The surface that this nanobody covered was mostly beta strand, edged by loops, with hydrophobic side chains scattered among polar and charged ones. It belonged to an OB-fold nucleic acid binding protein of the tRNA/helicase type from Parvarchaeum, possibly representing just one domain. Every structure and binding effect I describe was computed, and none was measured.

The target sequence: MENQIIEDTSITEIKEDNSRIRIVGKVISFDDKTGIFELEDGDSRITCMSNLVSLSIKPLDLVLVTGRAISADSAFEIRADSVQSININDYTNYNKYLKIRRELTSNGS

The starting nanobody: QVQLVESGGGSAQPGGSLRLSCAVSGSISRIIMLGWFRQAPGKQRELVARIFKAGGYTNYADSVKGRFTISRDNGWNTVYLQSNSLKPEDSAVYYCNVVQRSPSGYTLESYWGQGTQVTVSS

In silico complex, binder last:
Amino acid sequence: MENQIIEDTSITEIKEDNSRIRIVGKVISFDDKTGIFELEDGDSRITCMSNLVSLSIKPLDLVLVTGRAISADSAFEIRADSVQSININDYTNYNKYLKIRRELTSNGS
Amino acid sequence: QVQLVESGGGSAQPGGSLRLSCAVSGSISRIIMLGWFRQAPGKQRELVARIFKAGGYTNYADSVKGRFTISRDNGWNTVYLQSNSLKPEDSAVYYCNVVQRSPSGYTLESYWGQGTQVTVSS
């Protein structure tokens, strides 16, 4: 499973432990000593763990996070490999993309 | 409130070993991570090693990989740092850290111990 495709997803749609995922959200807290932050997408929240040196984010920043989803008892957490600040247009377009993709995949195969 | 008590610090010769322990007590909720950080005089506090409850994954600073091992008991009440092949540059105050999700689930809480000194003679 070394060459897993990165799945663009949302907090509530994460389904598989150790899957490679990419997600957007708003930072609601950041502990700069540990690199741990909370990400929000609508009414949903997820904990992200970053060991990136010099991560410079703050509450209310919009970010694109790439990493691995790690199963925790009743939820997922993200081990972040990349955290990239984005603007509101990128955030909005990403969410439109996910909505369209949902509609296409909900038609089943 | 969460209390963290470090122990096991002290003096060592180059090439020696120390085993640090951290007892975690109090209002433990949903642990995210247990870790060891260190701070030398005039420097910023830096990650040494940490272990995440989800998946049991570990991170190590490059400077300690292969020499230090983080572990914990089954109950997540104690975290350990086995520090082998010690070097003078490992001299620092070592701090235990826990990050947990608040009981309400809305916030993250980060707690630190008071630290234990490790001194490796030259």
């Amino acid at each position: 499973m070394e060459n897993q495709i990165i799945e663009d997803t949302s907090i509530t749609e994460i389904k598989e432990d150790n899957s490679r995922i990419r997600i957007v959200g708003k930072v609601i807290s950041f502990d700069d000593k540990t690199g741990i932050f909370e990400l929000e997408d609508g009414d949903s929240r997820i904990t992200c763990m970053s060991n990136l040196v010099s991560l410079s984010i703050k509450p209310l920043d919009l970010v694109l996070v790439t990493g691995r989803a790690i199963s925790a008892d009743s939820a997922f957490e993200i081990r972040a490999d990349s955290v990239q600040s984005i603007n509101i247009n990128d955030y909005t377009n990403y969410n439109k993309y996910l909505k369209i993709r949902r509609e296409l995949t909900s038609n089943g195969s | 409130q969460v209390q963290l008590v470090e122990s096991g610090g002290g003096s060592a010769q180059p090439g020696g070993s120390l085993r640090l322990s951290c007892a975690v007590s109090g209002s433990i909720s949903r642990i995210i991570m247990l870790g060891w950080f260190r701070q030398a005089p005039g420097k910023q506090r830096e990650l040494v090693a940490r272990i995440f409850k989800a998946g049991g994954y570990t991170n190590y600073a490059d400077s300690v990989k292969g020499r230090f091992t983080i572990s914990r008991d089954n109950g997540w009440n104690t975290v350990y740092l086995q520090s082998n092949s010690l070097k003078p540059e490992d001299s620092a105050v070592y701090y235990c850290n826990v990050v947990q999700r608040s009981p309400s689930g809305y916030t993250l809480e980060s707690y630190w111990g008071q630290g234990t000194q490790v001194t490796v003679s030259s």

Residues are numbered sequentially along each chain, without an antibody numbering scheme. Each variant was built on the best design so far, the incumbent, and compared with it.

## Variant 1: Tyr57 in CDR2

Consider p.Tyr57Lys, which worsened predicted binding. The binder's tyrosine had rested against target Ile70 and Arg79, whereas lysine found no lasting partner, although binder Ala54 gained a backbone hydrogen bond to Arg79. A positive charge near that arginine may have been unwelcome. The starting design remained the incumbent.

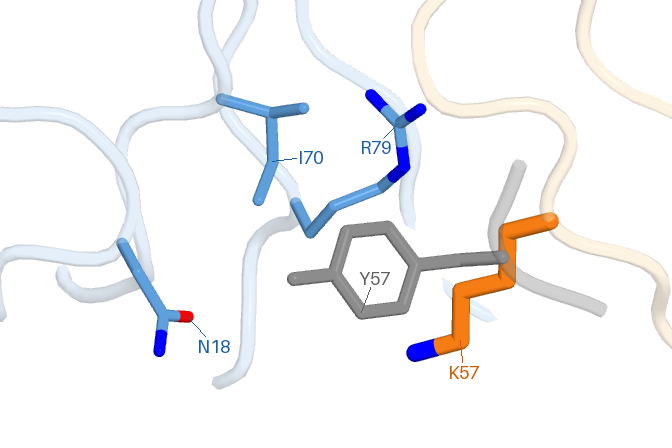
The p.Tyr57Lys change near target Ile70 and Arg79, with the old side chain gray, the new one orange and target residues blue. These views use one predicted model apiece and draw its polar contacts as dashes; the text goes by what most predictions agree on, which may be fewer bonds.

## Variant 2: Leu108 in CDR3

Once the binder acquired p.Leu108Tyr, the complex was predicted to be less stable. Leucine had nestled against target Phe37, Glu38 and Thr47. With tyrosine, no reliable binding arrangement emerged, perhaps because the ring needed more room than the site offered. Leucine stayed.

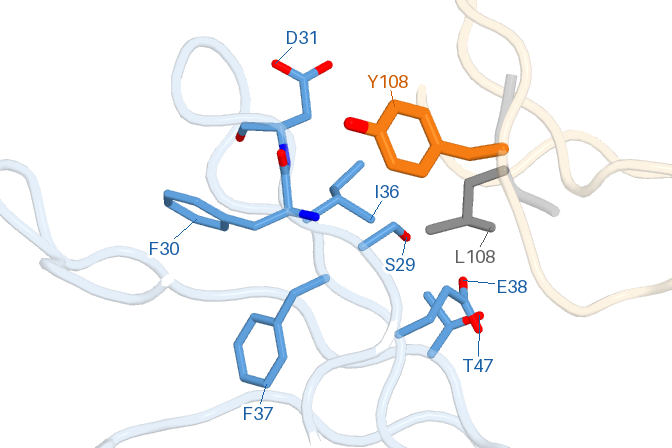
The p.Leu108Tyr change near target Phe37, Glu38 and Thr47.

## Variant 3: Ile32 in CDR1

Against the target, the p.Ile32Tyr variant performed worse than the incumbent in the predictions. Isoleucine had supplied a compact hydrophobic surface to target Thr47 and Met49. The tyrosine variant could not be placed with confidence, so crowding was only a plausible explanation. The change was dropped.

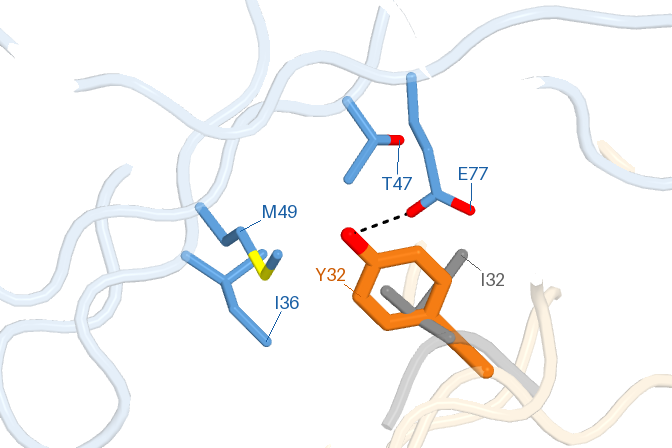
The p.Ile32Tyr change near target Thr47 and Met49.

## Variant 4: Arg101 in CDR3

Predicted engagement of the target by the p.Arg101Tyr variant intensified. Arginine had formed a salt bridge with target Glu38 and a hydrogen bond to Thr47. Tyrosine gave up the salt bridge, but it hydrogen bonded to both Thr47 and Glu77 and lay against Thr47.

Elsewhere, binder Ala54 gained a backbone hydrogen bond to target Arg79, while binder Ile32 lost touch with Thr47 and binder Ser110 lost its hydrogen bond to Asp31. Exposed salt bridges compete with water, so a rigid ring with a well-placed hydroxyl may have been worth more. This variant became the incumbent.

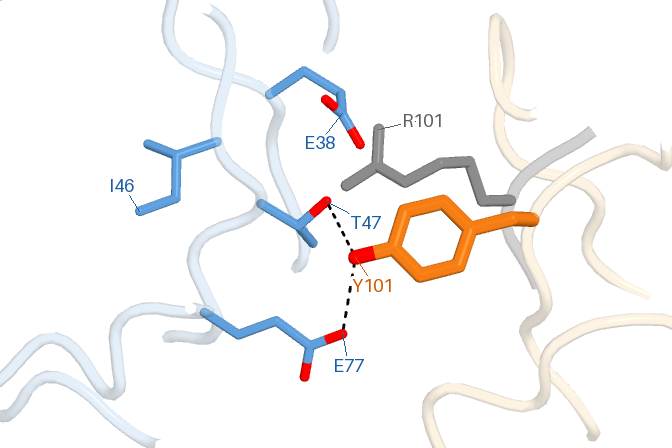
The p.Arg101Tyr change near target Glu38, Thr47 and Glu77.

## Variant 5: Ala54 in CDR2

My read on p.Ala54Asn was a large loss in predicted affinity. Alanine had sat against target Ala72, its backbone bonded to Arg79. Asparagine left the binding geometry uncertain. A backbone hydrogen bond requires a close approach, which a larger, polar side chain may have prevented. Alanine was retained.

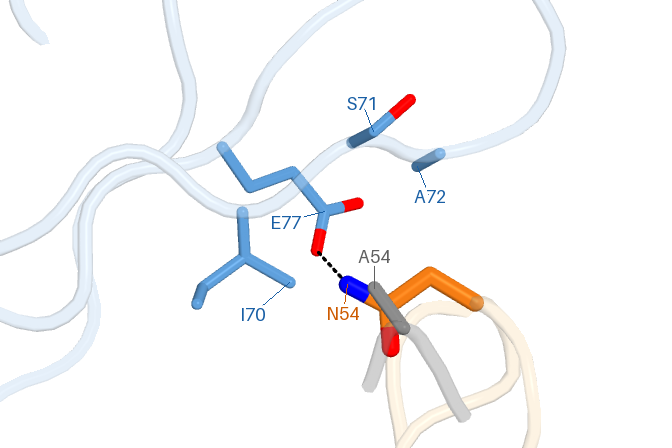
The p.Ala54Asn change near target Ile70, Ser71 and Ala72.

## Variant 6: Val99 in CDR3

Next came p.Val99Tyr, which sharply worsened predicted binding. Valine had made a simple hydrophobic contact with target Ile36, and the tyrosine variant yielded no trustworthy complex. I suspect there was too little space for a ring. The incumbent stood.

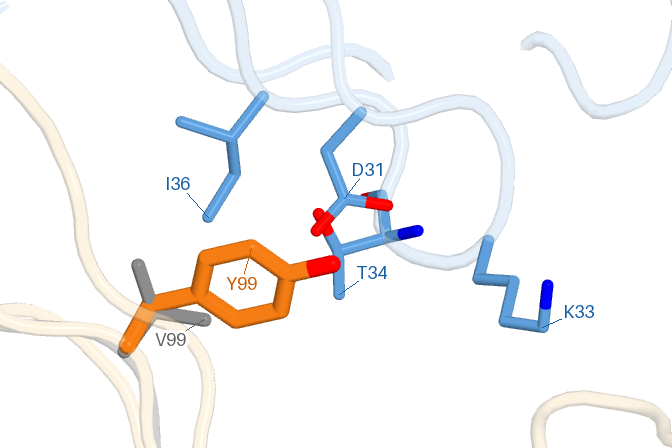
The p.Val99Tyr variant laid onto the earlier design's pose, near target Asp31, Thr34 and Ile36.

## Variant 7: Tyr106 in CDR3

With p.Tyr106Asp in the binder, the modelled complex was less stable. Tyrosine had leaned on target Arg45 and hydrogen bonded to it through the backbone. Aspartate preserved that bond but lost the packing, and its negative charge produced no salt bridge. It may have been too short to offer anything in return. Tyrosine stayed.

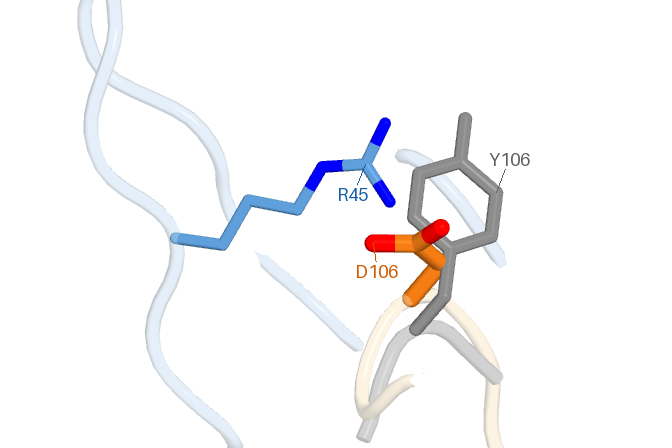
The p.Tyr106Asp change beside target Arg45.

## Variant 8: Phe52 in CDR2

The p.Phe52Met variant performed far worse than the incumbent in the predictions. Phenylalanine had packed against target Met49 and Arg79, while methionine gave no dependable pose. Both side chains are hydrophobic, so the flexibility or shape of methionine may have been the difficulty. It was not adopted.

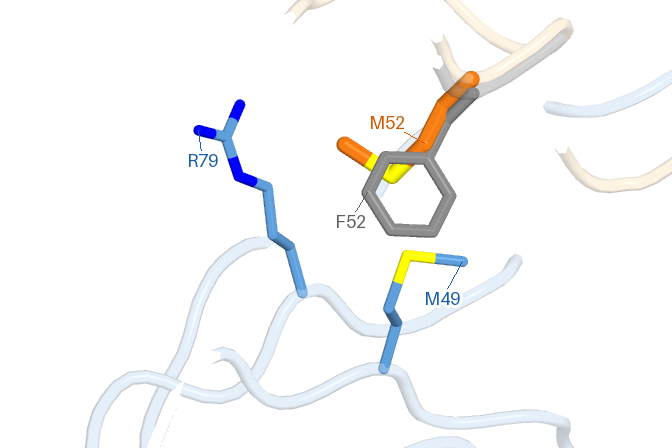
The p.Phe52Met change near target Met49 and Arg79.

## Variant 9: Tyr57 in CDR2

Predicted engagement by the p.Tyr57Lys variant, now built with Tyr101 in place, waned steeply. The old tyrosine had still touched target Ile70 and Arg79, but this time lysine left the whole complex poorly defined. Charge repulsion again seemed possible, though the contacts did not explain the larger penalty. The incumbent held.

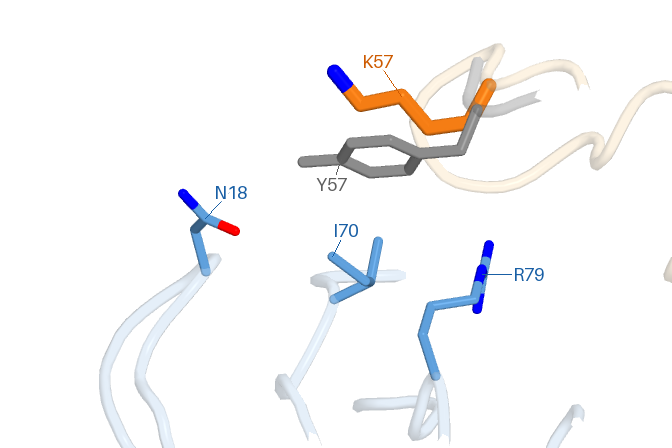
The p.Tyr57Lys change near target Asn18, Ile70 and Arg79.

## Variant 10: Ala54 in CDR2

I read p.Ala54Gln as a large loss in expected affinity. Alanine's contact with target Ala72 and its backbone bond to Arg79 gave way to an unresolved arrangement. A longer amide apparently suited this close approach no better than asparagine had, and it was discarded.

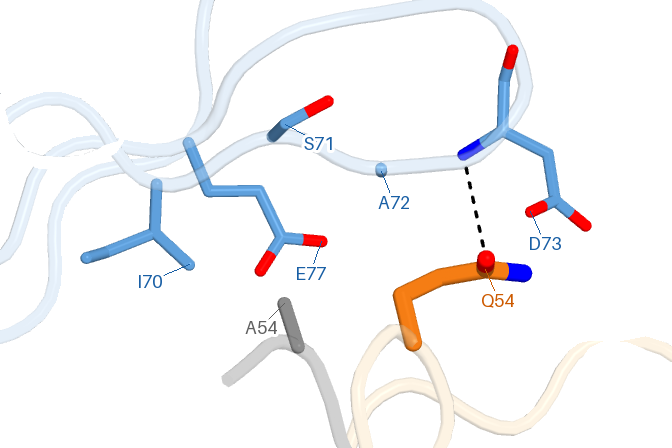
The p.Ala54Gln change near target Ile70, Ala72 and Asp73.

## Variant 11: Phe52 in CDR2

Take p.Phe52Asp, which greatly worsened predicted binding. In place of a ring against target Met49 and Arg79, it offered a short carboxylate, and no convincing complex formed. An acid near arginine might look attractive, but it probably could not replace the hydrophobic cover over Met49. Phenylalanine stayed.

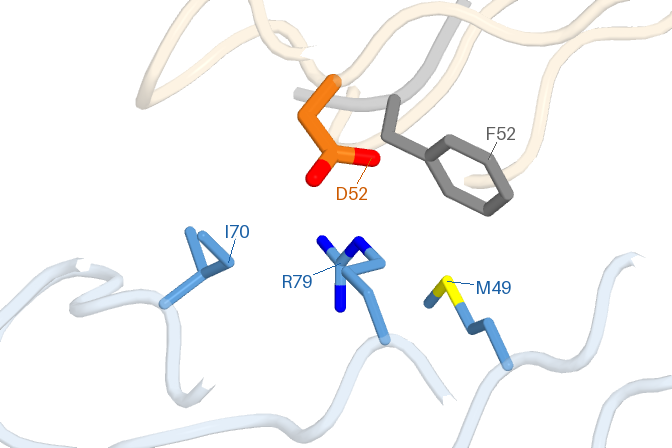
The p.Phe52Asp change near target Met49, Ile70 and Arg79.

## Variant 12: Tyr57 in CDR2

When the binder acquired p.Tyr57Gly, the complex was predicted to be more stable. Tyrosine's packing against target Ile70 and Arg79 disappeared, and glycine made no persistent contact, so the contacts did not explain the gain. Glycine may have let the loop settle more comfortably without introducing a charge as lysine had. This became the incumbent, carrying p.Tyr57Gly/p.Arg101Tyr.

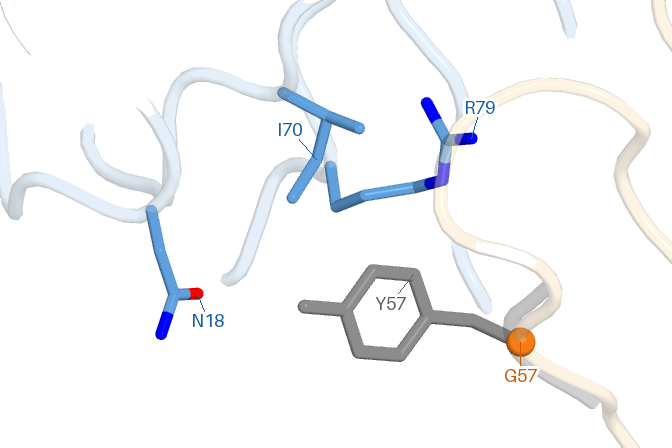
The p.Tyr57Gly change near target Asn18, Ile70 and Arg79.

## Variant 13: Gly55 in CDR2

Against the target, the p.Gly55Leu variant was predicted to fare much worse than the incumbent. Glycine had only grazed target Ile70, and with leucine the binder found no assured placement. The apparent gap may have been too narrow, or the loop may have needed backbone angles that glycine adopts most easily. Glycine was kept.

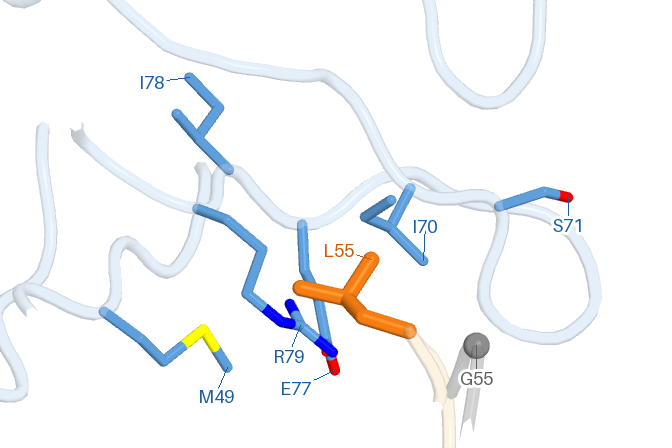
The p.Gly55Leu variant laid onto the earlier design's pose, near target Met49, Ile70 and Arg79.

## Variant 14: Ala54 in CDR2

Modelled engagement by the p.Ala54Gln variant, this time with Gly57 present, fell sharply. Alanine had still met target Ala72 and bonded to Arg79 through its backbone, and glutamine again gave no credible pose. Removing the nearby tyrosine had apparently not made room for it. The incumbent remained.

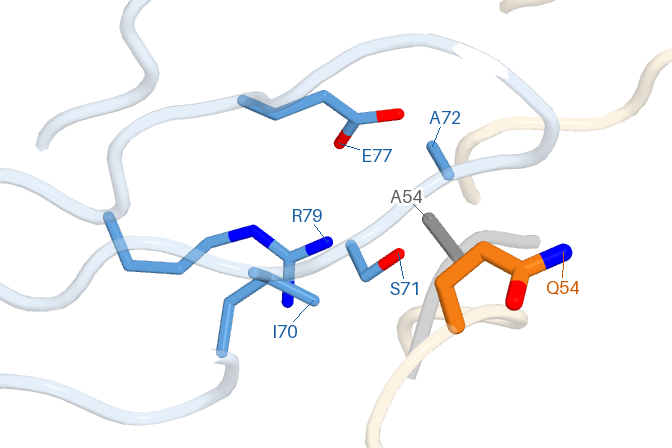
The p.Ala54Gln change near target Ala72, Glu77 and Arg79.

## Variant 15: Tyr101 in CDR3

My reading of p.Tyr101Phe was a large drop in predicted affinity. Tyrosine had hydrogen bonded to target Thr47 and Glu77 and packed against Thr47, whereas phenylalanine merely brushed Glu38 and Thr47. These side chains differ only by a hydroxyl, which strongly suggested that this group anchored the ring. Tyrosine stayed.

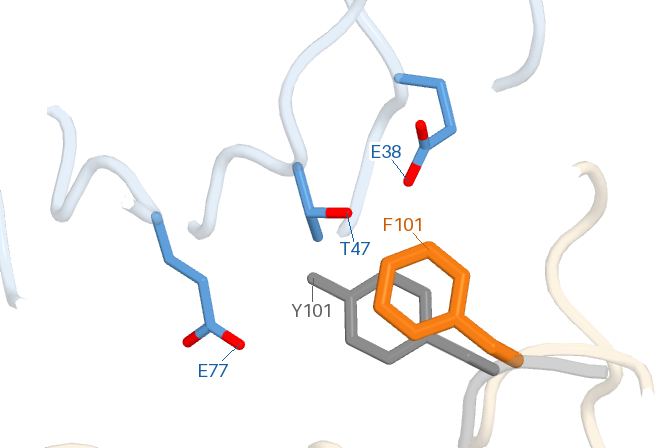
The p.Tyr101Phe change near target Glu38, Thr47 and Glu77.

## Variant 16: Leu108 in CDR3

Now consider p.Leu108Ile, which improved predicted binding. In the incumbent, leucine had packed only against target Glu38, while isoleucine reached Thr47 as well. Branching closer to the backbone probably fitted the same volume to the surface more snugly, without the bulk of tyrosine. The change joined p.Tyr57Gly/p.Arg101Tyr in the new incumbent.

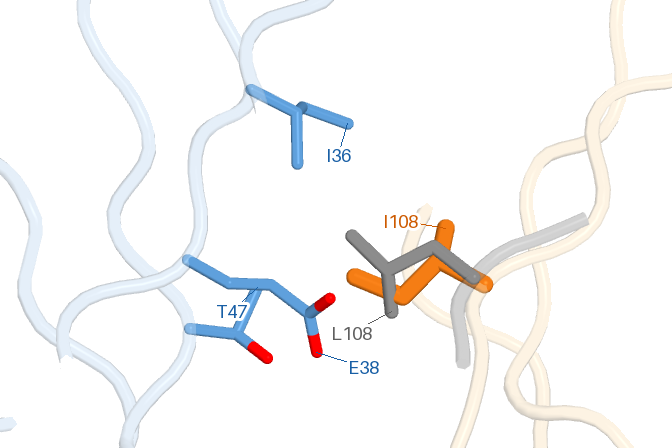
The p.Leu108Ile change near target Ile36, Glu38 and Thr47.

## Variant 17: Tyr106 in CDR3

With p.Tyr106Glu, the modelled complex was about as stable as before. By this stage tyrosine held target Arg45 only through a backbone hydrogen bond, which glutamate preserved without adding a salt bridge. Unlike aspartate earlier, it had no packing to lose, though its greater length may also have mattered. The incumbent was kept.

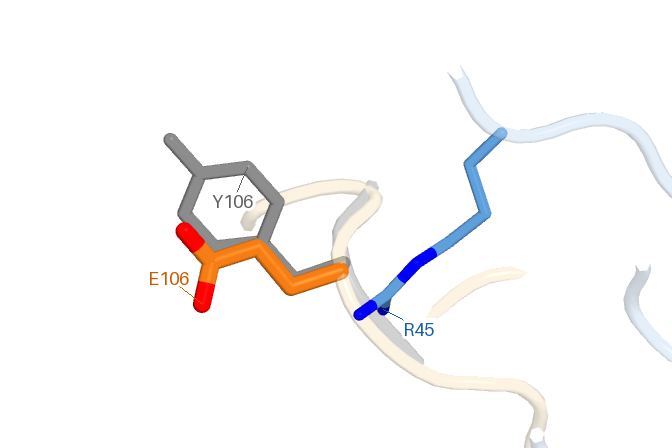
The p.Tyr106Glu change beside target Arg45.

## Variant 18: Arg30 in CDR1

The p.Arg30Lys variant performed on par with the incumbent in the predictions. Arginine had formed a salt bridge with target Asp73, and lysine maintained it while also packing against that residue. Either positive side chain seemed adequate, and arginine stayed.

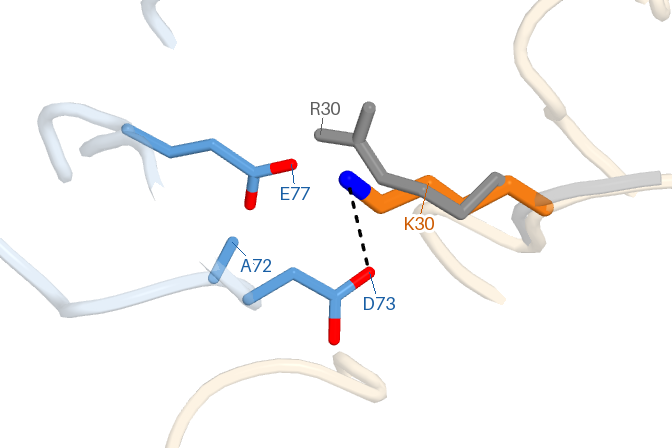
The p.Arg30Lys change near target Ala72, Asp73 and Glu77.

## Variant 19: Phe52 in CDR2

Predicted engagement by the p.Phe52Leu variant persisted essentially unchanged. Leucine packed against target Met49 and Arg79 just as phenylalanine had, so a ring was not required. Its branched, nonpolar shape may have served where methionine and aspartate had not, although those were tried on an earlier incumbent. Phenylalanine was retained.

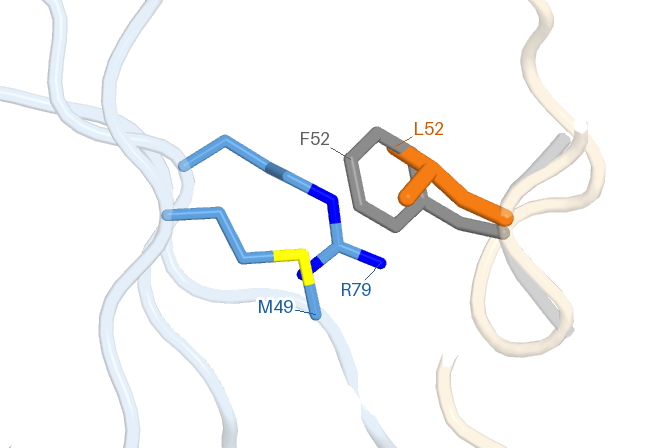
The p.Phe52Leu change near target Met49 and Arg79.

## What the target wanted

The best design overall was variant 16, carrying p.Tyr57Gly/p.Arg101Tyr/p.Leu108Ile. Its predicted binding was far better than that of the starting nanobody, though confidence in the modelled interface was only moderate.

The final sequence: QVQLVESGGGSAQPGGSLRLSCAVSGSISRIIMLGWFRQAPGKQRELVARIFKAGGGTNYADSVKGRFTISRDNGWNTVYLQSNSLKPEDSAVYYCNVVQYSPSGYTIESYWGQGTQVTVSS

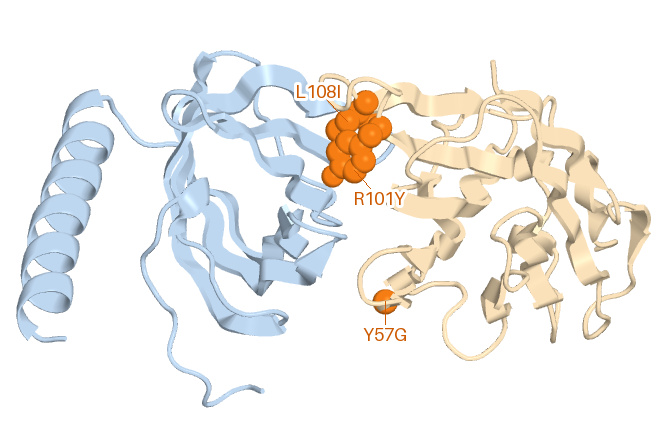
The whole final complex, with the target pale blue, the binder pale orange and side chains that differ from the start as orange spheres.

In CDR3, the predictions favored tyrosine at binder position 101, with its hydroxyl available to target Thr47 and Glu77. They favored compact hydrophobic side chains around it: isoleucine at 108 against target Glu38 and Thr47, valine at 99 against Ile36 and, from CDR1, isoleucine at 32 against Met49. Binder position 106 held target Arg45 through the backbone and accepted tyrosine or glutamate.

In CDR2, they favored phenylalanine or leucine at 52 over target Met49 and Arg79, followed by very small residues: alanine at 54 and glycine at 55 and 57. At binder position 30, arginine or lysine paired with target Asp73. The remaining contacts were never varied: binder Met33 met target Ile36, Phe37 met Thr34, Trp112 met Lys33, and Arg50 bonded to the backbone of target Thr34 and Ser50.

The predictions argued against tyrosine at binder positions 32, 99 and 108, larger side chains at 54 and 55, lysine at 57, methionine or aspartate at 52, aspartate at 106, and loss of the hydroxyl at 101. Overall, they favored a close fit and well-placed hydrogen bonds over added bulk or charge.